The binder covers a patch of β-sheet on a transposase from Mesorhizobium. Nonpolar side chains lie exposed there, alongside polar and acidic residues and backbone groups open to hydrogen bonding.

Target sequence (possibly a single domain): MAHLQRENDEEFERSGADVEPRIEVVEACGEWFVRVVGDDQQDSRQFELESIALAYAEGQRRRLKLANIVRL

Starting minibinder, 83 residues: SLSRKQQLEKLLSIVASYVESAISRLEAAGDSGENRFAIATLKSALSEVRRRLAAAEEDDEAELRRIKRMIKSLHRYAQAAIN

The binder meets this surface with helices 1 and 3. Each candidate mutates the parent sequence, the best binder design so far, which stays in place unless a candidate improves on it. All structures and binding effects here, however believable, are computed rather than measured.

## Candidate 1: Ser24 and Ala80

What do Ser24→Arg in helix 1 and Ala80→Asp in helix 3 do?

Result: Predicted affinity rises, and this becomes the parent sequence. Neither original residue holds a steady contact. Arg24 only grazes target Asp40, and Asp80 has no lasting partner. Binder Arg25 gains a hydrogen bond to the backbone of target Glu11, against which binder Asn83 now rests. The benefit may be indirect, and neither mutation can claim it alone.

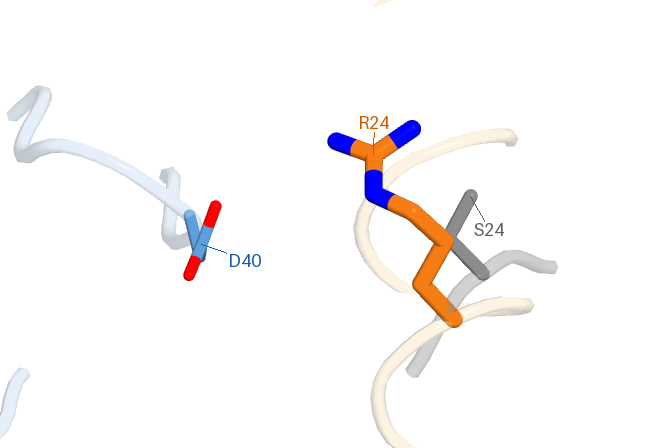
Ser24→Arg near target Asp40, with the old side chain gray, the new one orange and target residues blue. Only one of the repeated predictions is pictured each time, with dashes for its possible hydrogen bonds; the description keeps to bonds found in a majority of the models.

## Candidate 2: Ile14

How does Ile14→Thr in helix 1 fare?

Result: Predicted affinity falls sharply. Ile14 lies against target Val26 and Phe33, whereas the mutant cannot be placed reliably. Smaller, more polar threonine probably covers this hydrophobic patch poorly.

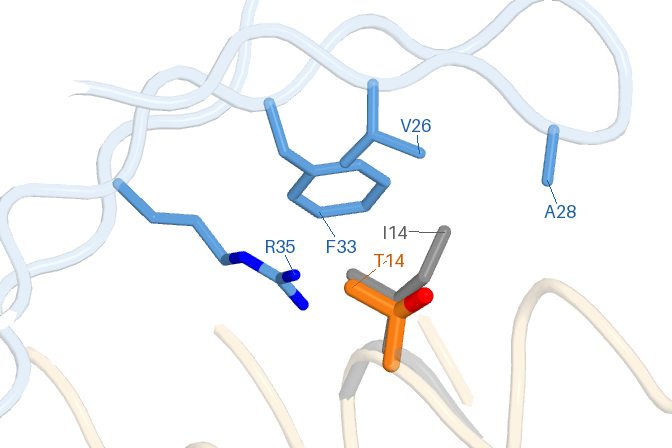
Ile14→Thr overlaid on the parent's pose, with target Val26 and Phe33.

## Candidate 3: Leu11 and Val15

What follows from Leu11→Val and Val15→Phe, a turn apart in helix 1?

Result: The pair is predicted to impair binding severely. Leu11 touches target Ala28, Cys29, Glu31 and Phe33, and Val15 also meets that ring. No convincing complex emerges for the mutant. Both positions stay hydrophobic, suggesting that shape matters too.

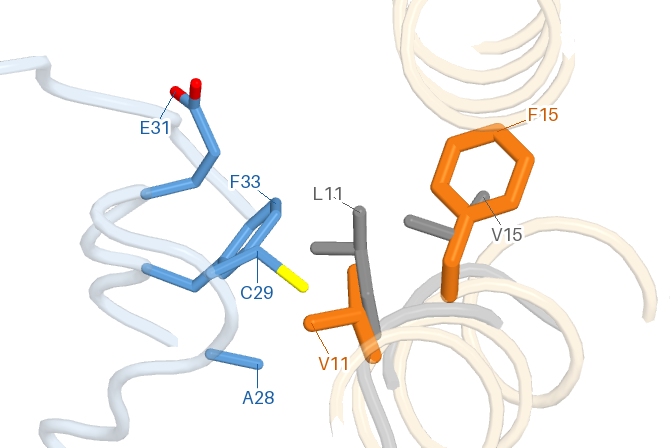
Leu11→Val and Val15→Phe overlaid on the parent's pose, with target Ala28, Cys29, Glu31 and Phe33.

## Candidate 4: Lys68 and Gln79

What happens when helix 3 receives Lys68→Glu and Gln79→Arg?

Result: Predicted affinity falls steeply. Lys68 forms a salt bridge with target Glu31 and a hydrogen bond to the backbone of target Cys29, while Gln79 bonds to the backbone of target Ser44. The mutant's placement is uncertain. Charge repulsion at Glu31 is plausible, though Arg79 may contribute.

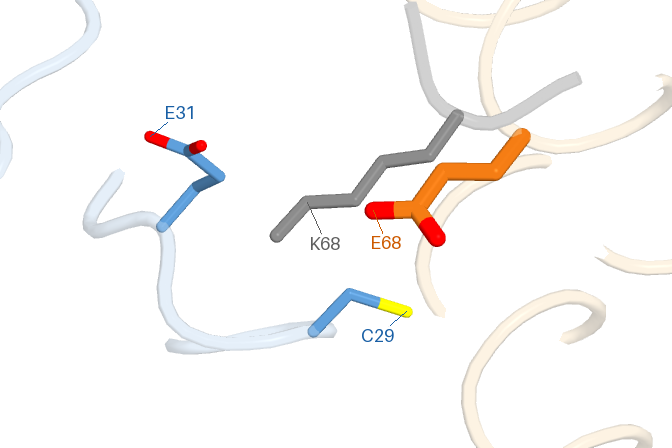
Lys68→Glu beside target Cys29 and Glu31.

## Candidate 5: Leu8 and Lys68

What about Leu8→Arg in helix 1 with Lys68→Thr?

Result: These mutations are predicted to impair binding greatly. Arg8 rests against target Cys29 as leucine does, but Thr68 loses all the lysine's contacts, and binder Leu11 parts from target Glu31. Losing the long, positive lysine seems the likelier cause, although it is not tested alone.

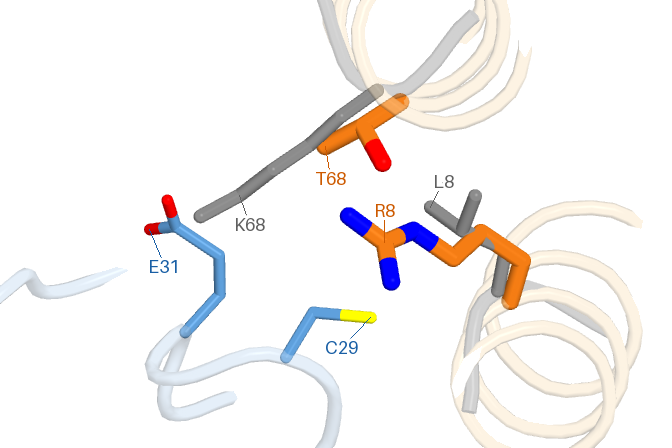
Leu8→Arg and Lys68→Thr with target Cys29 and Glu31.

## Candidate 6: Tyr18

What is the effect of removing a hydroxyl through Tyr18→Phe in helix 1?

Result: The mutation is predicted to improve binding and joins the parent sequence. Both rings lie across target Gln42, Asp43 and Ser44. Elsewhere, binder Arg25 gains contact with target Gln41, and binder Asn83 leaves target Glu11. The hydroxyl may be costly to bury, but the ring's unchanged contacts offer no clear explanation.

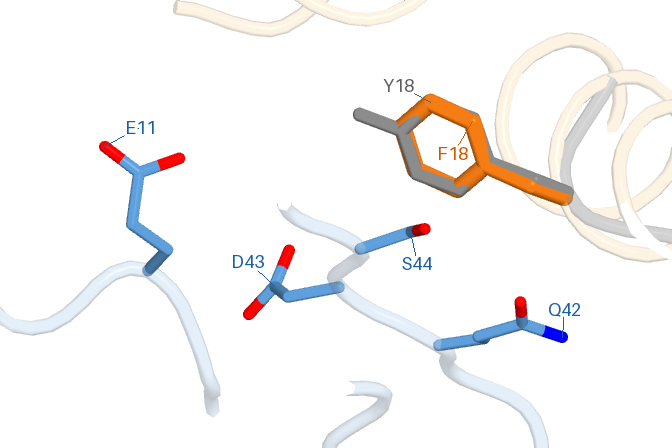
Tyr18→Phe with target Gln42, Asp43 and Ser44.

## Candidate 7: Lys10

How does Lys10→Arg in helix 1 compare?

Result: Predicted affinity is essentially unchanged, so Lys10 stays. Either residue hydrogen-bonds to the backbone of target Glu27 and touches target Ala28. Both long, positive side chains apparently do the same job.

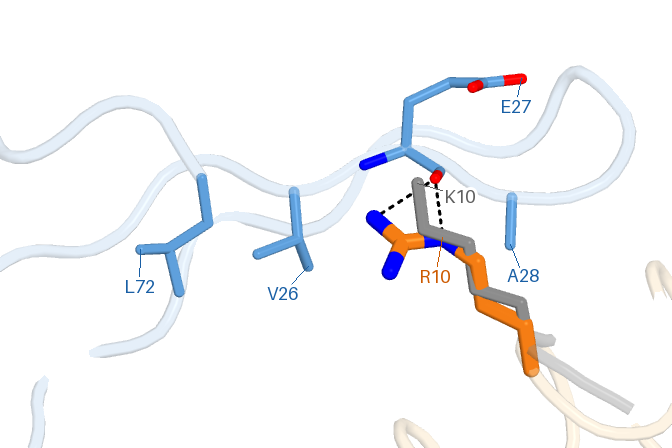
Lys10→Arg beside target Glu27 and Ala28.

## Candidate 8: Val15 and Phe18

What if Val15→Tyr and Phe18→Thr shift an aromatic ring along helix 1?

Result: There is a large fall in predicted affinity. Val15 meets target Phe33 and Phe18 covers target Gln42 through Ser44, but the mutant has no dependable binding geometry. Tyrosine may crowd one site, threonine may underfill the other, or both.

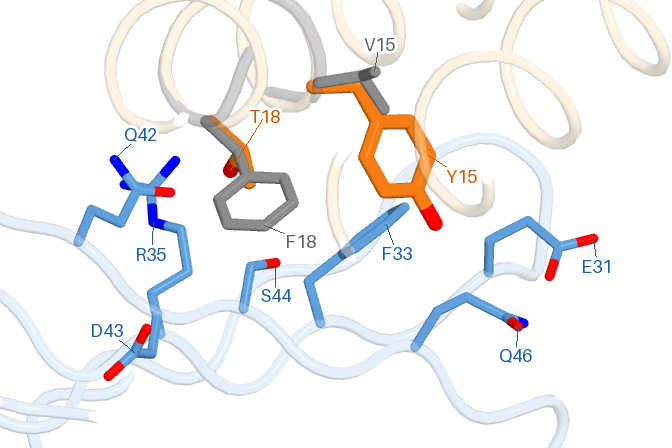
Val15→Tyr and Phe18→Thr overlaid on the parent's pose, with target Phe33 and Gln42 through Ser44.

## Candidate 9: Arg25 and Lys68

How do Arg25→Ser in helix 1 and Lys68→Ala fare together?

Result: They are predicted to impair binding badly. In the parent sequence, Arg25 forms a salt bridge with target Asp43, as Lys68 does with target Glu31. The mutant's position is unresolved, but short, neutral side chains cannot make those bridges, which may explain the loss.

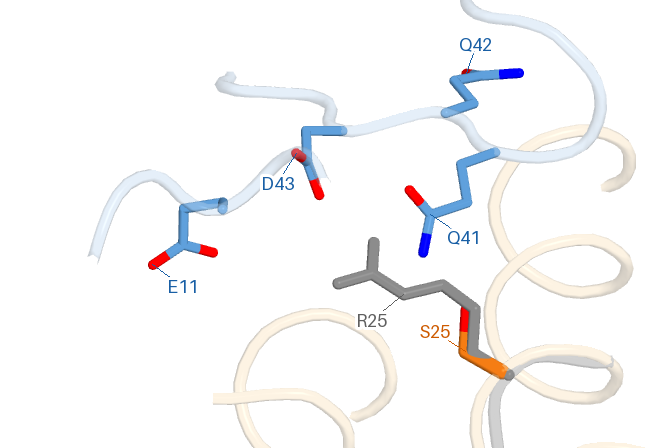
Arg25→Ser overlaid on the parent's pose, with target Gln41 and Asp43.

## Candidate 10: Histidine at 25

What does Arg25→His do by itself?

Result: Predicted affinity falls a long way. His25 keeps neither arginine's contact with target Gln41 nor its salt bridge. Binder Ser17 and Ser21 also lose their hydrogen bonds to target Gln42, suggesting that arginine steadies this stretch of helix.

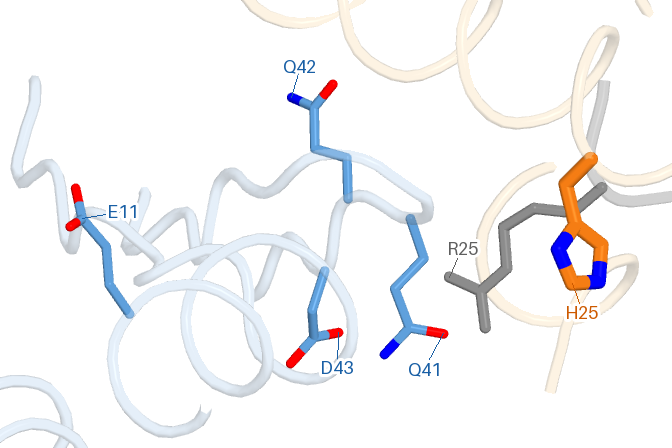
Arg25→His with target Gln41, Gln42 and Asp43.

## Candidate 11: Phenylalanine at 25

How does a nonpolar ring, Arg25→Phe, suit this site?

Result: It is predicted to impair binding strongly. Phe25 and binder Ile82 now touch target Gln42, but binder Ser17, Phe18 and Ser21 lose their contacts with it, and the salt bridge is gone. The new packing seems a poor substitute.

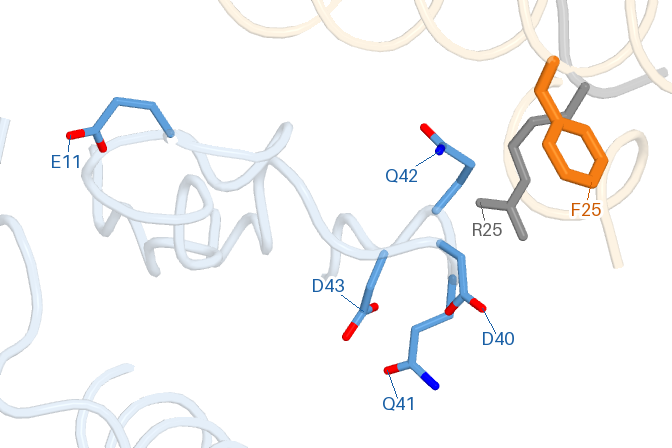
Arg25→Phe with target Gln41, Gln42 and Asp43.

## Candidate 12: Gln7 and Phe18

What comes of Gln7→Phe, early in helix 1, with Phe18→Tyr?

Result: Predicted affinity falls sharply. Gln7 only brushes target Ala28 and Cys29, and the mutant's contacts cannot be trusted. Restoring tyrosine undoes candidate 6, but the size of the drop suggests that bulky Phe7 also hurts.

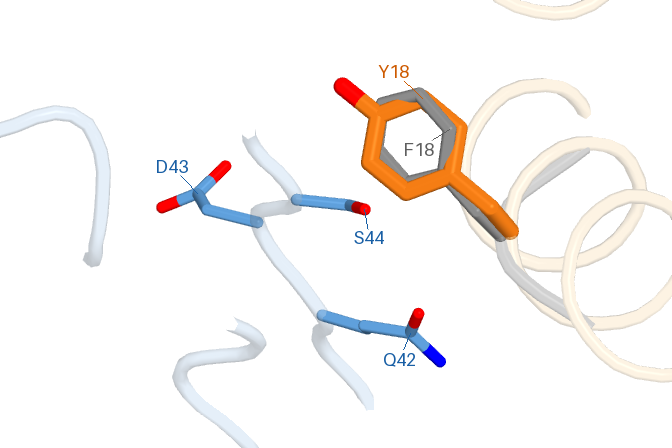
Phe18→Tyr overlaid on the parent's pose, with target Gln42, Asp43 and Ser44.

## Candidate 13: Leu2 and His75

What changes with Leu2→Met in the opening loop and His75→Phe in helix 3?

Result: Predicted affinity holds about level, and neither mutation is kept. Position 2 has no stable contact either way. Phe75 retains histidine's packing against target Phe33, Ser44 and Arg45 and adds Gln46, but gives up the hydrogen bond to Ser44. These effects may cancel.

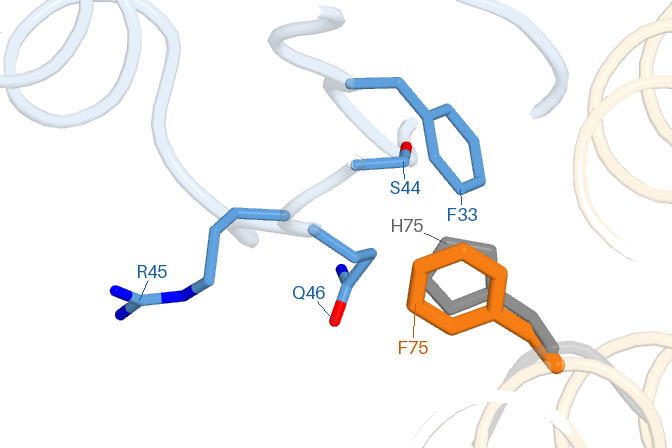
His75→Phe with target Phe33, Ser44, Arg45 and Gln46.

## Candidate 14: Ile14 and Phe18

How does the interface respond to Ile14→Tyr and Phe18→Lys?

Result: Together they are predicted to impair binding severely. Ile14 covers target Val26 and Phe33, and Phe18 spans target Gln42 through Ser44. The mutant finds no clear fit, perhaps because tyrosine is too bulky or lysine lacks a flat packing surface.

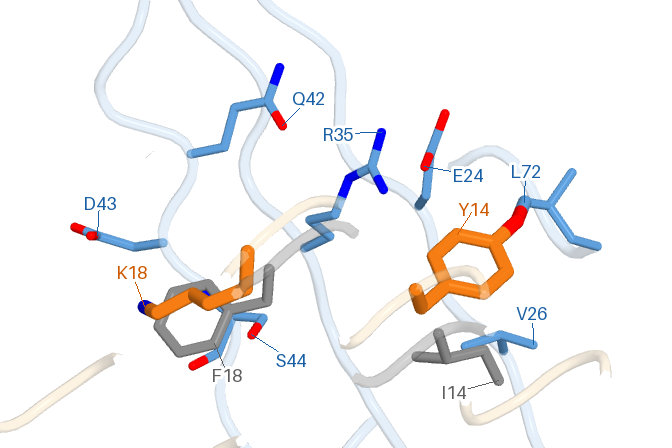
Ile14→Tyr and Phe18→Lys with target Val26, Arg35 and Gln42 through Ser44.

## Candidate 15: Gln7 and Ser21

Where do Gln7→Ile and Ser21→Asp, both in helix 1, lead?

Result: Predicted affinity falls steeply. Gln7 makes only glancing contact, while Ser21 hydrogen-bonds to the backbone of target Gln42. The mutant yields no reliable complex. Aspartate lacks serine's hydroxyl and may repel nearby target acids, though Ile7 could share the blame.

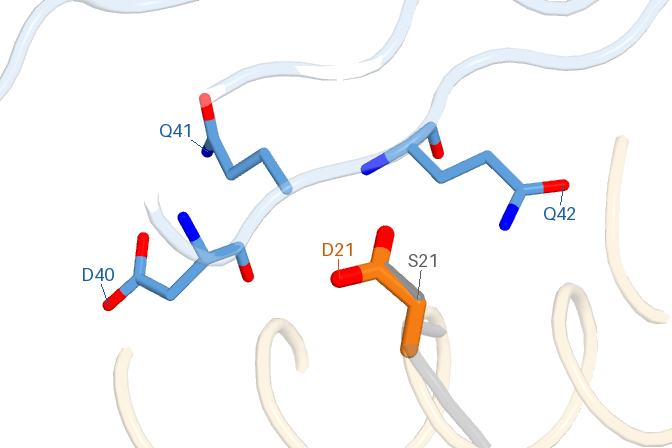
Ser21→Asp overlaid on the parent's pose, with target Asp40, Gln41 and Gln42.

## Candidate 16: Gln7 and Val49

What do Gln7→Glu and, in helix 2, Val49→Leu bring?

Result: Predicted affinity rises, and both enter the parent sequence. Where glutamine merely skims the surface, Glu7 hydrogen-bonds to the backbone of target Cys29, despite the like charge of target Glu27 nearby. Neither residue at 49 engages the target steadily. The new bond may help, but so might an effect of leucine within the binder.

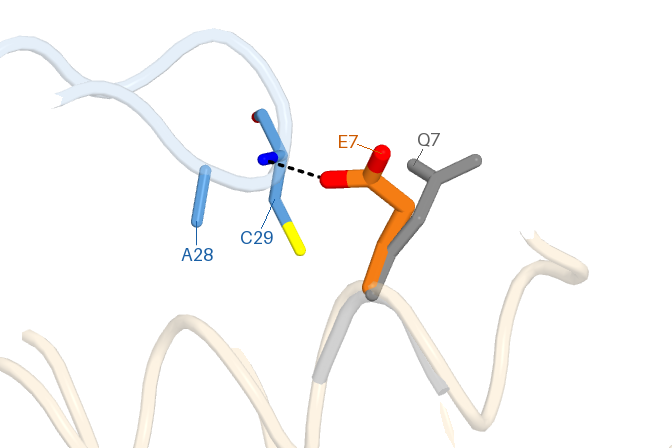
Gln7→Glu beside target Ala28 and Cys29.

## What the predictions favor

The best design is candidate 16, carrying Gln7→Glu, Tyr18→Phe, Ser24→Arg, Val49→Leu and Ala80→Asp. Its predicted binding is far better than the starting design's, and its interface is modelled with confidence.

Final sequence: SLSRKQELEKLLSIVASFVESAIRRLEAAGDSGENRFAIATLKSALSELRRRLAAAEEDDEAELRRIKRMIKSLHRYAQDAIN

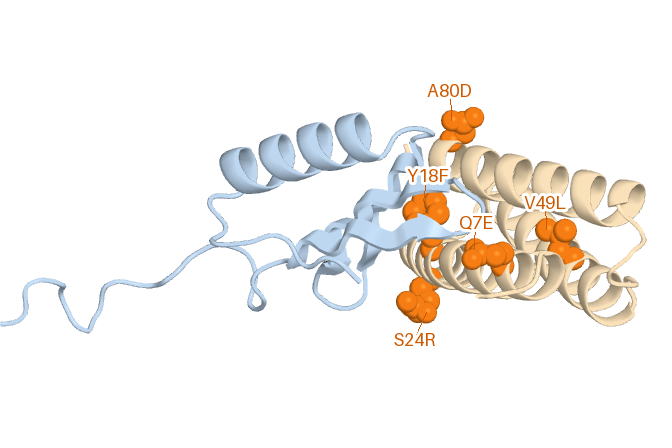
The final complex, with the target pale blue, the binder pale orange and side chains that differ from the start as orange spheres.

The predictions favor aliphatic binder residues Leu11, Ile14 and Val15 around target Phe33, and phenylalanine over tyrosine at binder position 18. They favor long, positive side chains at 25 and 68, facing target Asp43 and Glu31, with serines retained at 17 and 21 to hydrogen-bond to target Gln42. Binder position 10 accepts lysine or arginine, and 75 appears to accept histidine or phenylalanine. Glutamate suits position 7, at least alongside Leu49.

They argue against resizing the hydrophobic cluster or making it polar, removing the ring at 18, and surrendering either positive charge at 25 or 68. An acid at 21 and bulky nonpolar residues at 7 are also suspect. Of these warnings, only those for positions 14 and 25 rest on single mutations.